# Tuning an antibody against a phosphorylase domain

The target is a 1,3-beta-galactosyl-N-acetylhexosamine phosphorylase C-terminal domain-containing protein from Bacillota; the sequence here may be a single domain of it. Its site spans beta strands and nearby loops, mixing aromatic, polar and charged residues.

Target: MQCLYQAHDEESLHKWFSSNFNVEVRAYVKNGNYCVVNNTYEPQFTTVYKGDGTSFDLDLEANEIIWYEI

Starting antibody Fv: VH: QVQLPESGPRLVKPSETLSLTCSVSGELDPSDVYEWTWIRQHPGKGLEWIGNIISEAFQYYSPSLKTRLTISIDTSKNQFYLRLNSATAADTAVYYCARKVTKYVSPGRYLKYYDVWGQGTTVTVSS VL: DIVMTQSPLSLPVTPGEPASISCRSSQSLLDSNGNSLLDWYLQKPGQSPQLLIYLASNRFSGVPDRFSGSGSGTYFTLKISRVEAEDVGVYYCMQHLQLPATFGQGTKVEIK

The predicted pose of the binder on its target:
């Protein structure tokens, strides 16, 4: 059984994911936004996968949280 | 040197499950991001990307196969797997595993490439 | 899905002569960092594909400098300055900006 971290209110949505384990993605699809969170004391780099199959790369400072619109 | 040998049965009967293993050998750079990928090539045809796995939590499957496809990983064995349910003759192909690398160079600068492919394994779906 | 279109599909060549293969995408392949996520591969007879060019124009390690890639966005070119007998095979472009990644149909290069 796979644990999902993102909202799952539509069948066509793909998982939201950060490839770096030290960086978390939280998607709030009903509200139309998501955030990417670096909960470490070191700068982090990751690839963010969005629910539609697209992705982007992101640098995060220590403890940084960045909000995006879907 | 990283290698990705594929293994599994060469003959699969229609309606049965096609199952393959990709064994990952060699050192990985912990600062890089890797995506473990299955790609297939039908007889006399071009290449078709079919799915990937980054971790137990993330897989992406080609829409054409998504209802029948499962990709999984066992990091303790350095292996990832392909299962394709309800096989038909249309699934006859050479199956490749491949690795995509995302390498961090500097802020805002990343290299992305598929650098390592397995040798390929031929799977025939036939009565 | 992003459709990739290669031209020509068949390319007979004379050794020592230049060769050029084009690849066009149905959508821009530029990512947020300004890179075009377009690779070129060679599949020699009986072998698995091998990477030649990544990010449209970067030659992969060990690839001879007679191979070069150019282009951005939706139109890309692979050039071989002087074809050698070992260069025969099928050349593929591939985009991996958007999942599923997609390939061109391939260009078969052979000695005439």
């Amino acid at each position: 059984m796979q644990c999902l971290y993102q909202a799952h209110d539509e069948e066509s949505l793909h998982k939201w994911f950060s490839s770096n384990f030290n960086v978390e993605v939280r998607a709030y699809v009903k509200n139309g936004n998501y955030c990417v969170v670096n909960n470490t004391y070191e700068p982090q780099f990751t690839t963010v996968y969005k629910g539609d199959g697209t992705s982007f790369d992101l640098d995060l400072e220590a403890n940084e949280i960045i909000w995006y619109e879907i | 040197q990283v290698q990705l040998p594929e293994s599994g049965p060469r003959l699969v009967k229609p309606s049965e499950t096609l199952s393959l293993t990709c064994s990952v050998s060699g050192e990985l750079d912990p600062s890089d991001v890797y995506e473990w990928t299955w790609i297939r090539q039908h007889p006399g045809k071009g290449l078709e990307w079919i799915g990937n796995i980054i971790s137990e939590a993330f897989q992406y499957y080609s829409p054409s196969l998504k209802t029948r496809l499962t990709i999984s990983i066992d990091t303790s064995k350095n292996q990832f797997y392909l299962r394709l349910n309800s096989a038909t003759a249309a699934d006859t192909a050479v199956y490749y595993c491949a690795r995509k690398v995302t390498k961090y160079v500097s802020p805002g600068r990343y290299l992305k490439y598929y650098d390592v492919w397995g040798q390929g394994t031929t799977v025939t779906v036939s009565s | 899905d992003i459709v990739m279109t290669q031209s020509p599909l068949s390319l007979p060549v004379t050794p020592g002569e230049p060769a050029s293969i084009s690849c066009r995408s149905s959508q821009s392949l530029l990512d947020s960092n300004g890179n075009s996520l377009l690779d070129w591969y060679l599949q020699k007879p009986g072998q698995s594909p091998q990477l030649l060019i990544y990010l449209a124009s970067n030659r992969f390690s060990g690839v001879p400098d007679r191979f070069s890639g150019s282009g951005s966005g939706t139109y890309f070119t692979l050039k071989i300055s002087r074809v050698e007998a070992e260069d025969v095979g099928v050349y593929y472009c591939m985009q991996h900006l958007q999942l599923p990644a997609t390939f061109g149909q391939g260009t078969k290069v052979e000695i005439k």

Numbering is sequential along each chain. All structures are computed, so read every binding outcome as a prediction rather than a measurement. Each design is made from, and compared with, the best so far, called the working design. The starting antibody has no reliably predicted placement on the target.

## Heavy-chain p.Lys112Met

With p.Lys112Met in CDR-H3, the modelled interaction gets weaker. Methionine removes a positive charge, but neither version docks convincingly, so contacts cannot explain the loss.

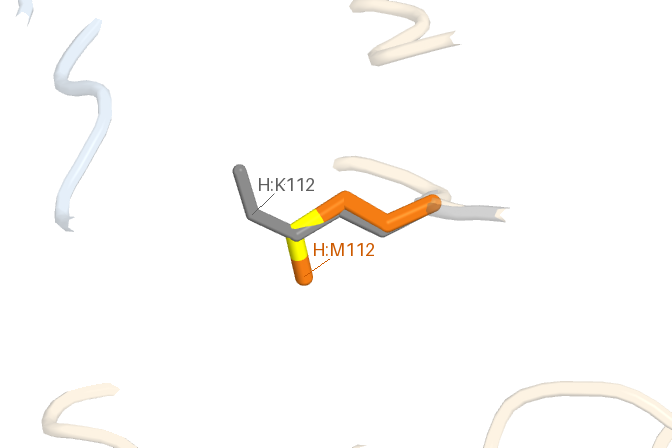
Heavy-chain p.Lys112Met, with the old binder laid onto the new pose, shows the old side chain in gray and the new in orange; target residues, otherwise blue, are too distant to draw. The close-ups each come from a single predicted structure, whose polar contacts are dashed; the text goes by what most predictions agree on, which may be fewer bonds.

## Heavy-chain p.Ala57Asp

The CDR-H2 change p.Ala57Asp leaves the modelled interaction essentially unchanged. Placement remains uncertain with the added carboxylate, and the starting antibody stays the working design.

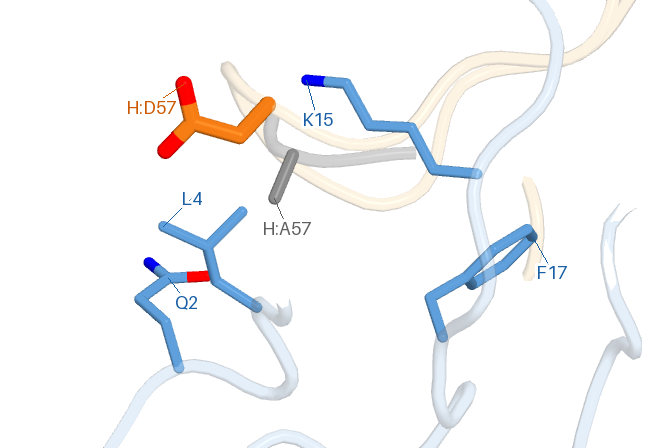
Heavy-chain p.Ala57Asp is shown with target Gln2, Leu4, Lys15 and Phe17.

## Light-chain p.Gln98Lys

After p.Gln98Lys in CDR-L3, the modelled interface improves greatly. The antibody now takes a credible position, with the lysine against target Thr54. A positive charge may suit the surroundings of target Asp52, but no salt bridge appears, and the packing alone hardly explains such a gain. This becomes the working design.

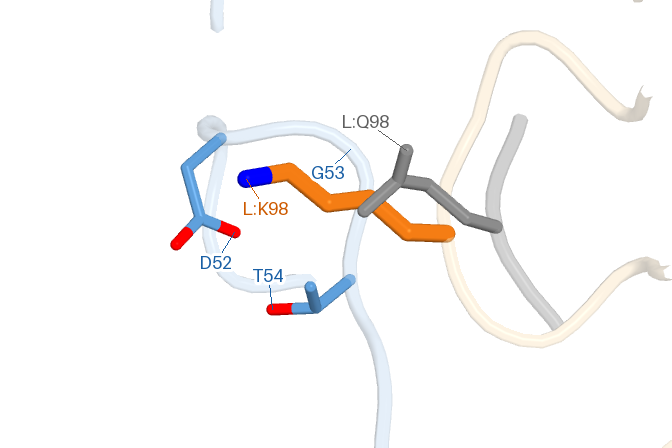
Light-chain p.Gln98Lys is shown with target Asp52, Gly53 and Thr54.

## Heavy-chain p.Ile54Phe

The modelled interface deteriorates sharply with p.Ile54Phe in CDR-H2. Isoleucine rests against target Phe17 and Tyr49, whereas phenylalanine leaves the antibody without a dependable placement. Its rigid ring is probably the wrong shape for this space.

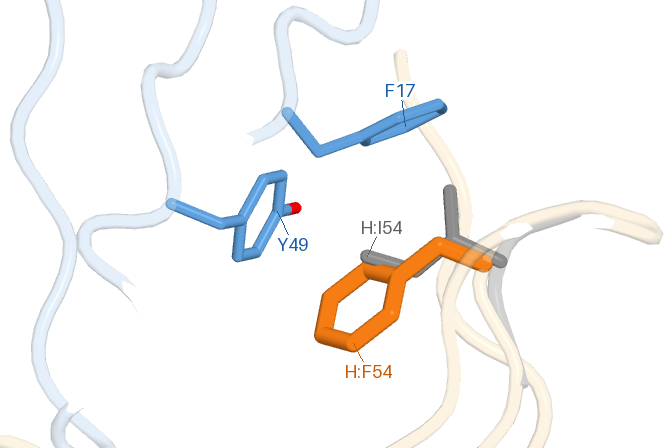
Heavy-chain p.Ile54Phe is laid onto the earlier pose, beside target Phe17 and Tyr49.

## Heavy-chain p.Val33Phe + p.Glu35Phe

Combining p.Val33Phe + p.Glu35Phe in CDR-H1 makes the modelled interaction much weaker. Beforehand, the valine touches target Ser19 and the glutamate hydrogen-bonds to target Tyr49; afterwards, docking is uncertain. Added bulk, the missing hydrogen-bond acceptor or both could be responsible.

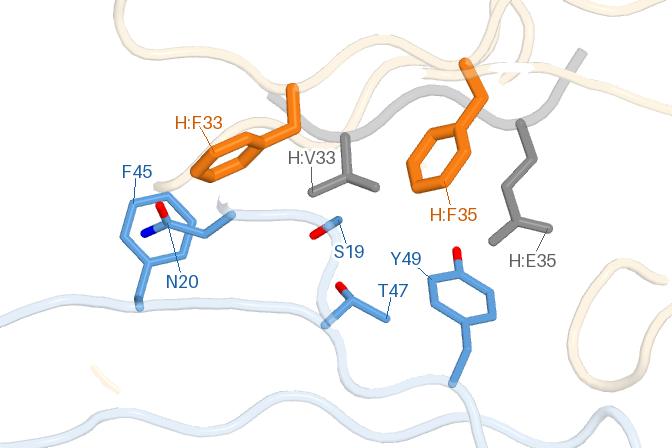
Heavy-chain p.Val33Phe + p.Glu35Phe is shown with target Ser19, Asn20, Phe45, Thr47 and Tyr49.

## Heavy-chain p.Thr102Tyr

With p.Thr102Tyr in CDR-H3, the modelled interface deteriorates severely. Threonine only grazes target Phe45, Thr47 and Asp57, yet tyrosine costs the antibody its well-defined position. Light contact apparently need not mean room for a ring.

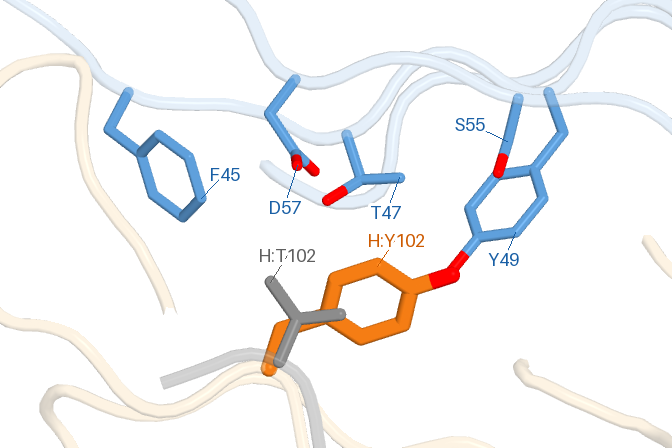
Heavy-chain p.Thr102Tyr is laid onto the earlier pose, near target Phe45, Thr47 and Asp57.

## Heavy-chain p.Pro107Leu

The modelled interaction weakens with p.Pro107Leu in CDR-H3. Leucine presses against target Asp59, which proline only brushes, and light-chain Asn33 gains a hydrogen bond to target Asp57. However, heavy-chain Tyr104 loses its hydrogen bond to target Asp59. For a carboxylate, a greasy neighbour is probably a poor trade for a polar partner.

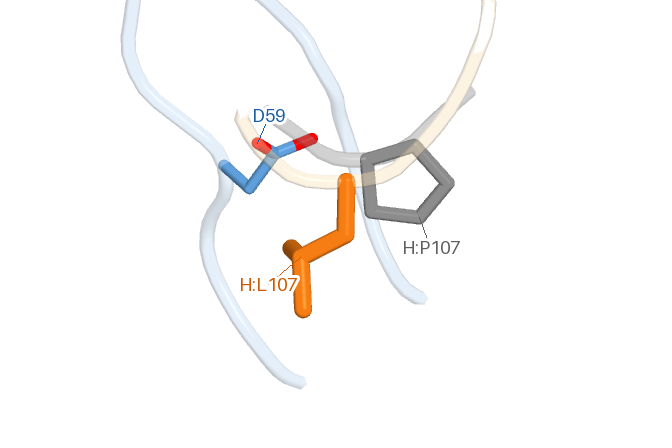
Heavy-chain p.Pro107Leu is shown with target Asp59.

## Heavy-chain p.Tyr60Lys

In CDR-H2, p.Tyr60Lys greatly weakens the modelled interaction. Tyrosine lies against target His14 and Gly53, while lysine merely skims target His14 and Lys15. The flexible chain likely cannot replace the ring's broad surface, and it brings like charges together.

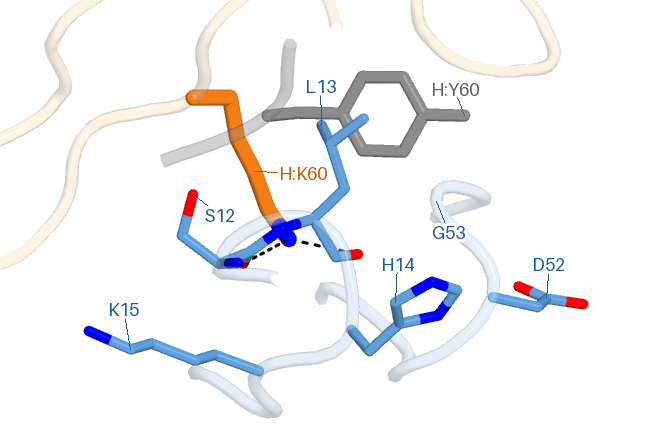
Heavy-chain p.Tyr60Lys is shown with target His14, Lys15, Asp52 and Gly53.

## Heavy-chain p.Ala57Tyr + p.Tyr110Trp

The modelled interface improves with p.Ala57Tyr + p.Tyr110Trp. In CDR-H2, alanine's faint contact with target Lys15 becomes a backbone hydrogen bond. In CDR-H3, tryptophan gives up tyrosine's packing and hydrogen bond with target Asp59, keeps target Phe45 and Asp57, and reaches Thr46.

Elsewhere, heavy-chain Tyr60 meets target Asp52, and light-chain Asn33 hydrogen-bonds to target Asp57. Larger aromatic surfaces may seat the antibody better, though neither change can be credited alone. Both enter the working design.

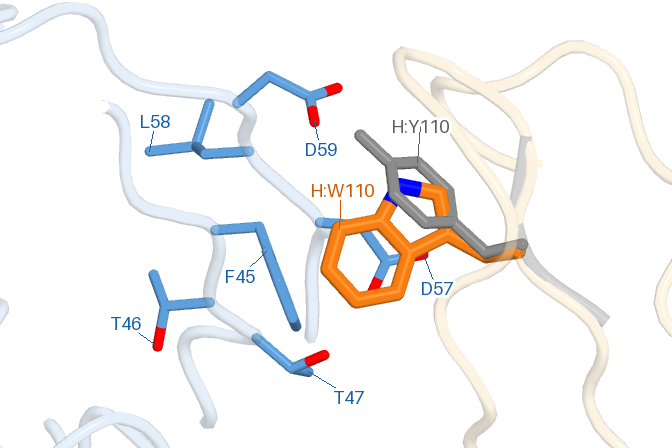
Heavy-chain p.Tyr110Trp is shown with target Phe45, Thr46, Asp57 and Asp59.

## Heavy-chain p.Tyr57Glu

After p.Tyr57Glu in CDR-H2, the modelled interaction is far weaker. A salt bridge to target Lys15 replaces the backbone hydrogen bond, but heavy-chain Phe58 loses target Tyr49 and heavy-chain Tyr60 loses target Asp52. The charge pair seems not to repay the disturbed packing.

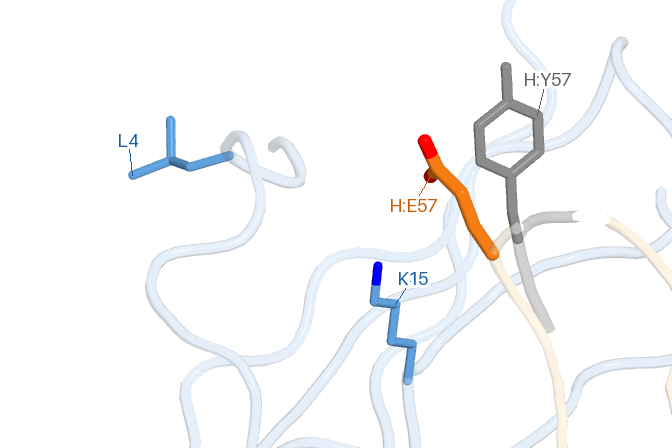
Heavy-chain p.Tyr57Glu is shown with target Leu4 and Lys15.

## Light-chain p.Lys98Tyr

The modelled interface deteriorates steeply with p.Lys98Tyr in CDR-L3. Both side chains touch target Thr54, so the contacts leave this unexplained. Since lysine also outperforms glutamine, its charge may matter.

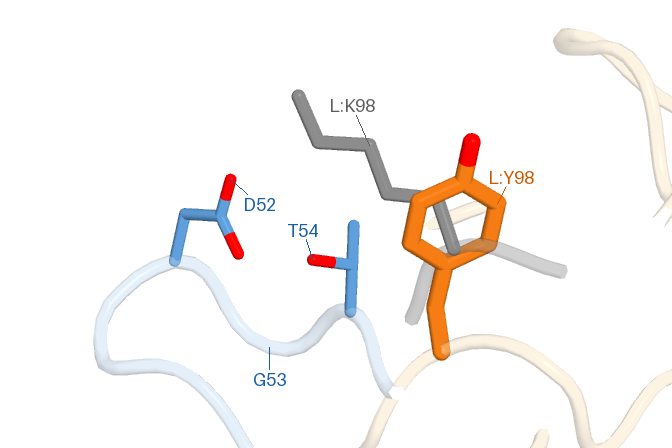
Light-chain p.Lys98Tyr is shown with target Asp52, Gly53 and Thr54.

## Heavy-chain p.Pro107Arg

With p.Pro107Arg in CDR-H3, the modelled interaction gets stronger. Arginine turns proline's glancing contact with target Asp59 into packing and forms a salt bridge with target Glu61; heavy-chain Tyr60 also gains target Gly51. Unlike leucine, arginine complements this acidic patch, which plausibly explains their different results. The change is carried forward.

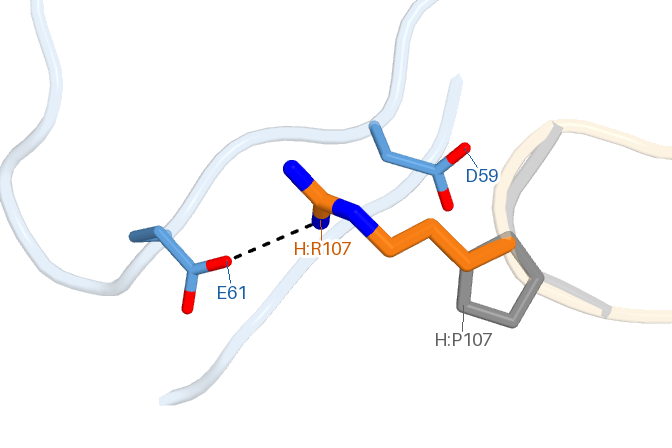
Heavy-chain p.Pro107Arg is shown with target Asp59 and Glu61.

## Heavy-chain p.Phe58Ile

The CDR-H2 change p.Phe58Ile makes the modelled interaction much weaker. Phenylalanine spans target Lys15, Phe17, Tyr49 and Lys50; isoleucine retains only Phe17. Heavy-chain Val33 also loses target Tyr49, and heavy-chain Tyr60 loses target Gly51 and Asp52. The ring appears to anchor its neighbours in a way hydrophobicity alone cannot.

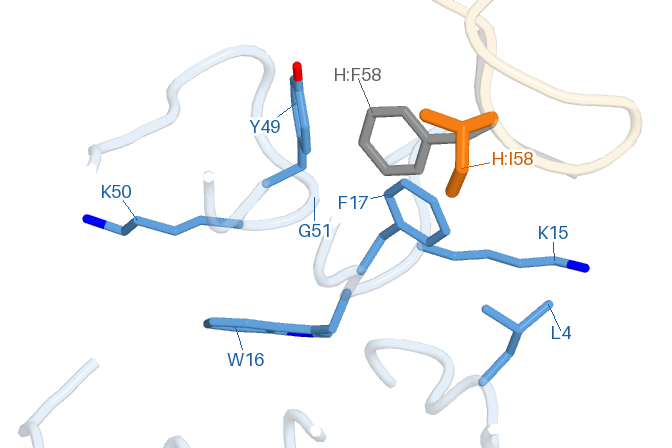
Heavy-chain p.Phe58Ile is shown with target Lys15, Phe17, Tyr49 and Lys50.

## Heavy-chain p.Tyr60Phe

The modelled interface holds roughly steady with p.Tyr60Phe in CDR-H2. The ring still covers target Asp52 and Gly53, though no longer Gly51. Taken with the lysine result, this suggests the ring matters more than its hydroxyl. The working design keeps tyrosine.

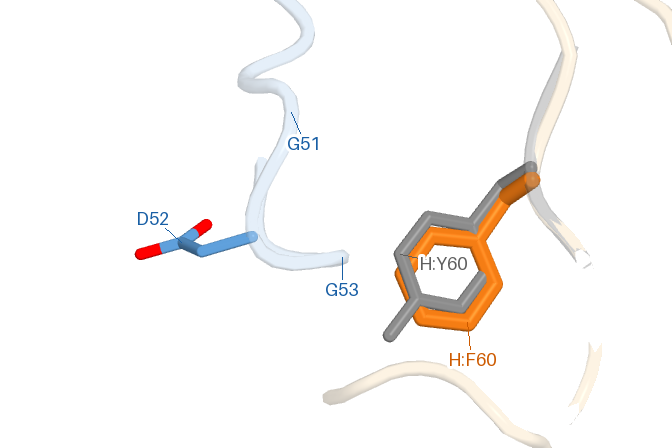
Heavy-chain p.Tyr60Phe is shown with target Gly51, Asp52 and Gly53.

## Heavy-chain p.Tyr104Phe + p.Arg107Lys

Together, p.Tyr104Phe + p.Arg107Lys in CDR-H3 weaken the modelled interaction greatly. Lysine preserves arginine's contacts with target Asp59 and Glu61. Phenylalanine keeps target Phe45 but loses tyrosine's packing and hydrogen bond with target Asp59. Heavy-chain Val33 and Phe58 also part from target Tyr49 and Lys50, respectively. The missing hydroxyl is a plausible cause, but the pair does not isolate it.

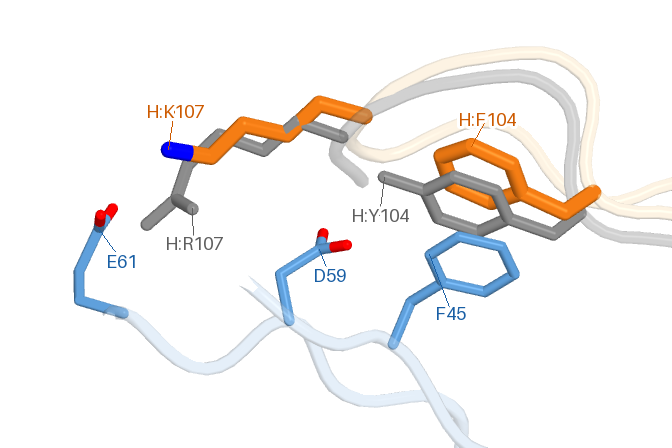
Heavy-chain p.Tyr104Phe + p.Arg107Lys is shown with target Phe45, Asp59 and Glu61.

## Heavy-chain p.Arg107Glu

The modelled interface deteriorates with p.Arg107Glu in CDR-H3. Glutamate still touches target Asp59 but loses the salt bridge to target Glu61, and both acids probably repel it. Heavy-chain Val33 and Phe58 again lose target Tyr49 and Lys50.

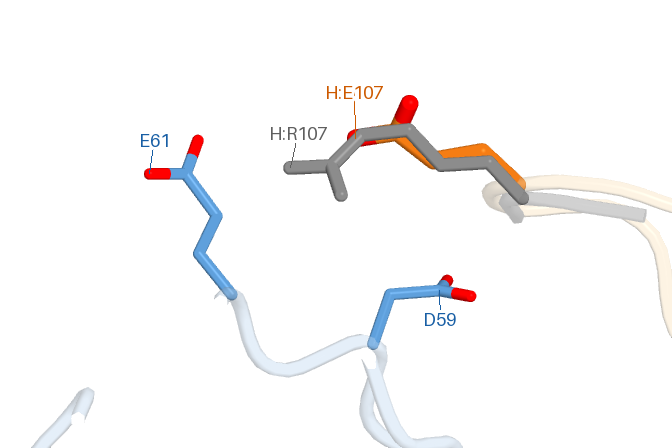
Heavy-chain p.Arg107Glu is shown with target Asp59 and Glu61.

## Heavy-chain p.Ile54Met

After p.Ile54Met in CDR-H2, the modelled interaction gets much weaker. Methionine keeps target Phe17 and Tyr49, yet heavy-chain Val33, Phe58 and Tyr60 lose target Tyr49, Lys50 and Gly51, respectively. As phenylalanine also fares badly, isoleucine's compact, branched shape may be what fits.

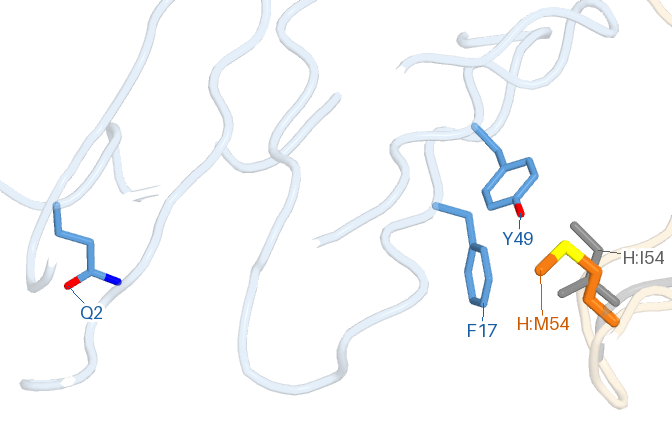
Heavy-chain p.Ile54Met is shown with target Gln2, Phe17 and Tyr49.

## Heavy-chain p.Phe58Gly + light-chain p.Leu99Phe

With heavy-chain p.Phe58Gly + light-chain p.Leu99Phe, the modelled interface deteriorates sharply. In CDR-H2, the ring's broad contacts shrink to a faint touch on target Phe17. In CDR-L3, phenylalanine keeps leucine's packing and backbone hydrogen bond with target Gly53 and adds target Tyr49.

The antibody shifts: heavy-chain Tyr60 trades target Gly51 and Asp52 for Phe17 and Tyr49, and heavy-chain Val33 loses target Tyr49. Removing the heavy-chain ring likely contributes, given the p.Phe58Ile result, but the light-chain change's share is unknown.

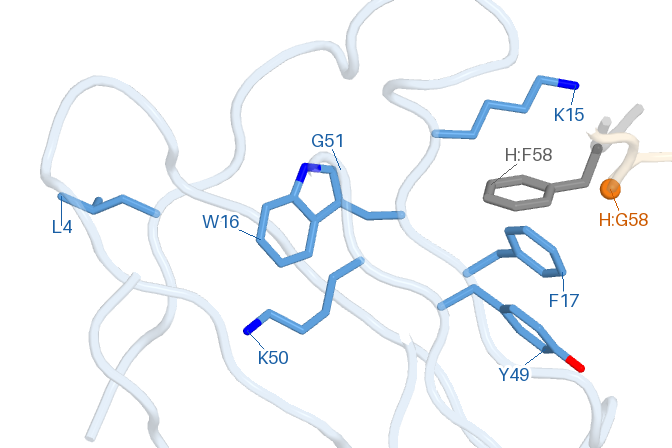
Heavy-chain p.Phe58Gly is shown with target Lys15, Phe17, Tyr49 and Lys50.

## The resulting antibody

The best design carries light-chain p.Gln98Lys and heavy-chain p.Ala57Tyr + p.Pro107Arg + p.Tyr110Trp. Its modelled interaction is far stronger than the starting antibody's, and its interface is predicted with confidence.

Final sequence: VH: QVQLPESGPRLVKPSETLSLTCSVSGELDPSDVYEWTWIRQHPGKGLEWIGNIISEYFQYYSPSLKTRLTISIDTSKNQFYLRLNSATAADTAVYYCARKVTKYVSRGRWLKYYDVWGQGTTVTVSS VL: DIVMTQSPLSLPVTPGEPASISCRSSQSLLDSNGNSLLDWYLQKPGQSPQLLIYLASNRFSGVPDRFSGSGSGTYFTLKISRVEAEDVGVYYCMQHLKLPATFGQGTKVEIK

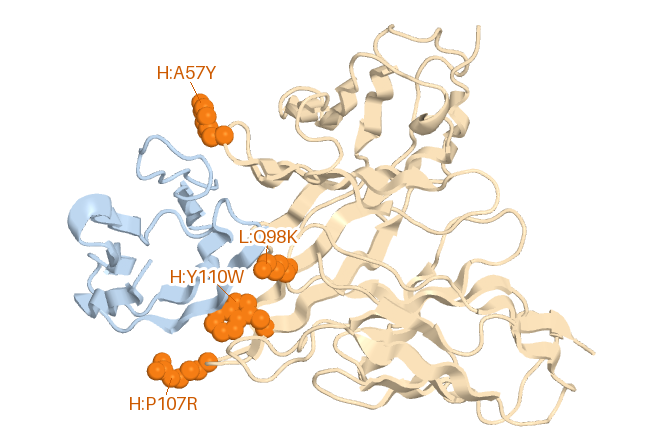
The final complex shows the target in pale blue, the antibody in pale orange and the changed side chains as orange spheres.

## What this target wants from a binder

Around target Phe17 and Tyr49, the predictions favor branched heavy-chain Ile54 and aromatic heavy-chain Phe58, with heavy-chain Glu35 supplying a hydrogen bond. Over target Asp52 and Gly53, they favor tyrosine or phenylalanine at heavy-chain position 60. Beside target Thr54 they prefer light-chain Lys98, the change behind the large predicted gain.

Along the acidic stretch, the favored model supplies positive charges and hydrogen-bond donors. Heavy-chain Arg107 pairs with target Glu61, heavy-chain Tyr104 bonds to target Asp59, and heavy-chain Lys112 and light-chain Asn33 engage target Asp57. Heavy-chain Tyr57 and Trp110 are favored as a pair; in the final model, the first rests on target Leu4 and the second on target Asp57, Leu58 and Asp59.

The predictions argue against bulky rings at heavy-chain positions 54 and 102, or at 33 and 35 together; against removing the rings at heavy-chain 58 and 60; and against leucine or glutamate at heavy-chain 107. They also discourage gaining a local contact at the expense of neighbouring packing.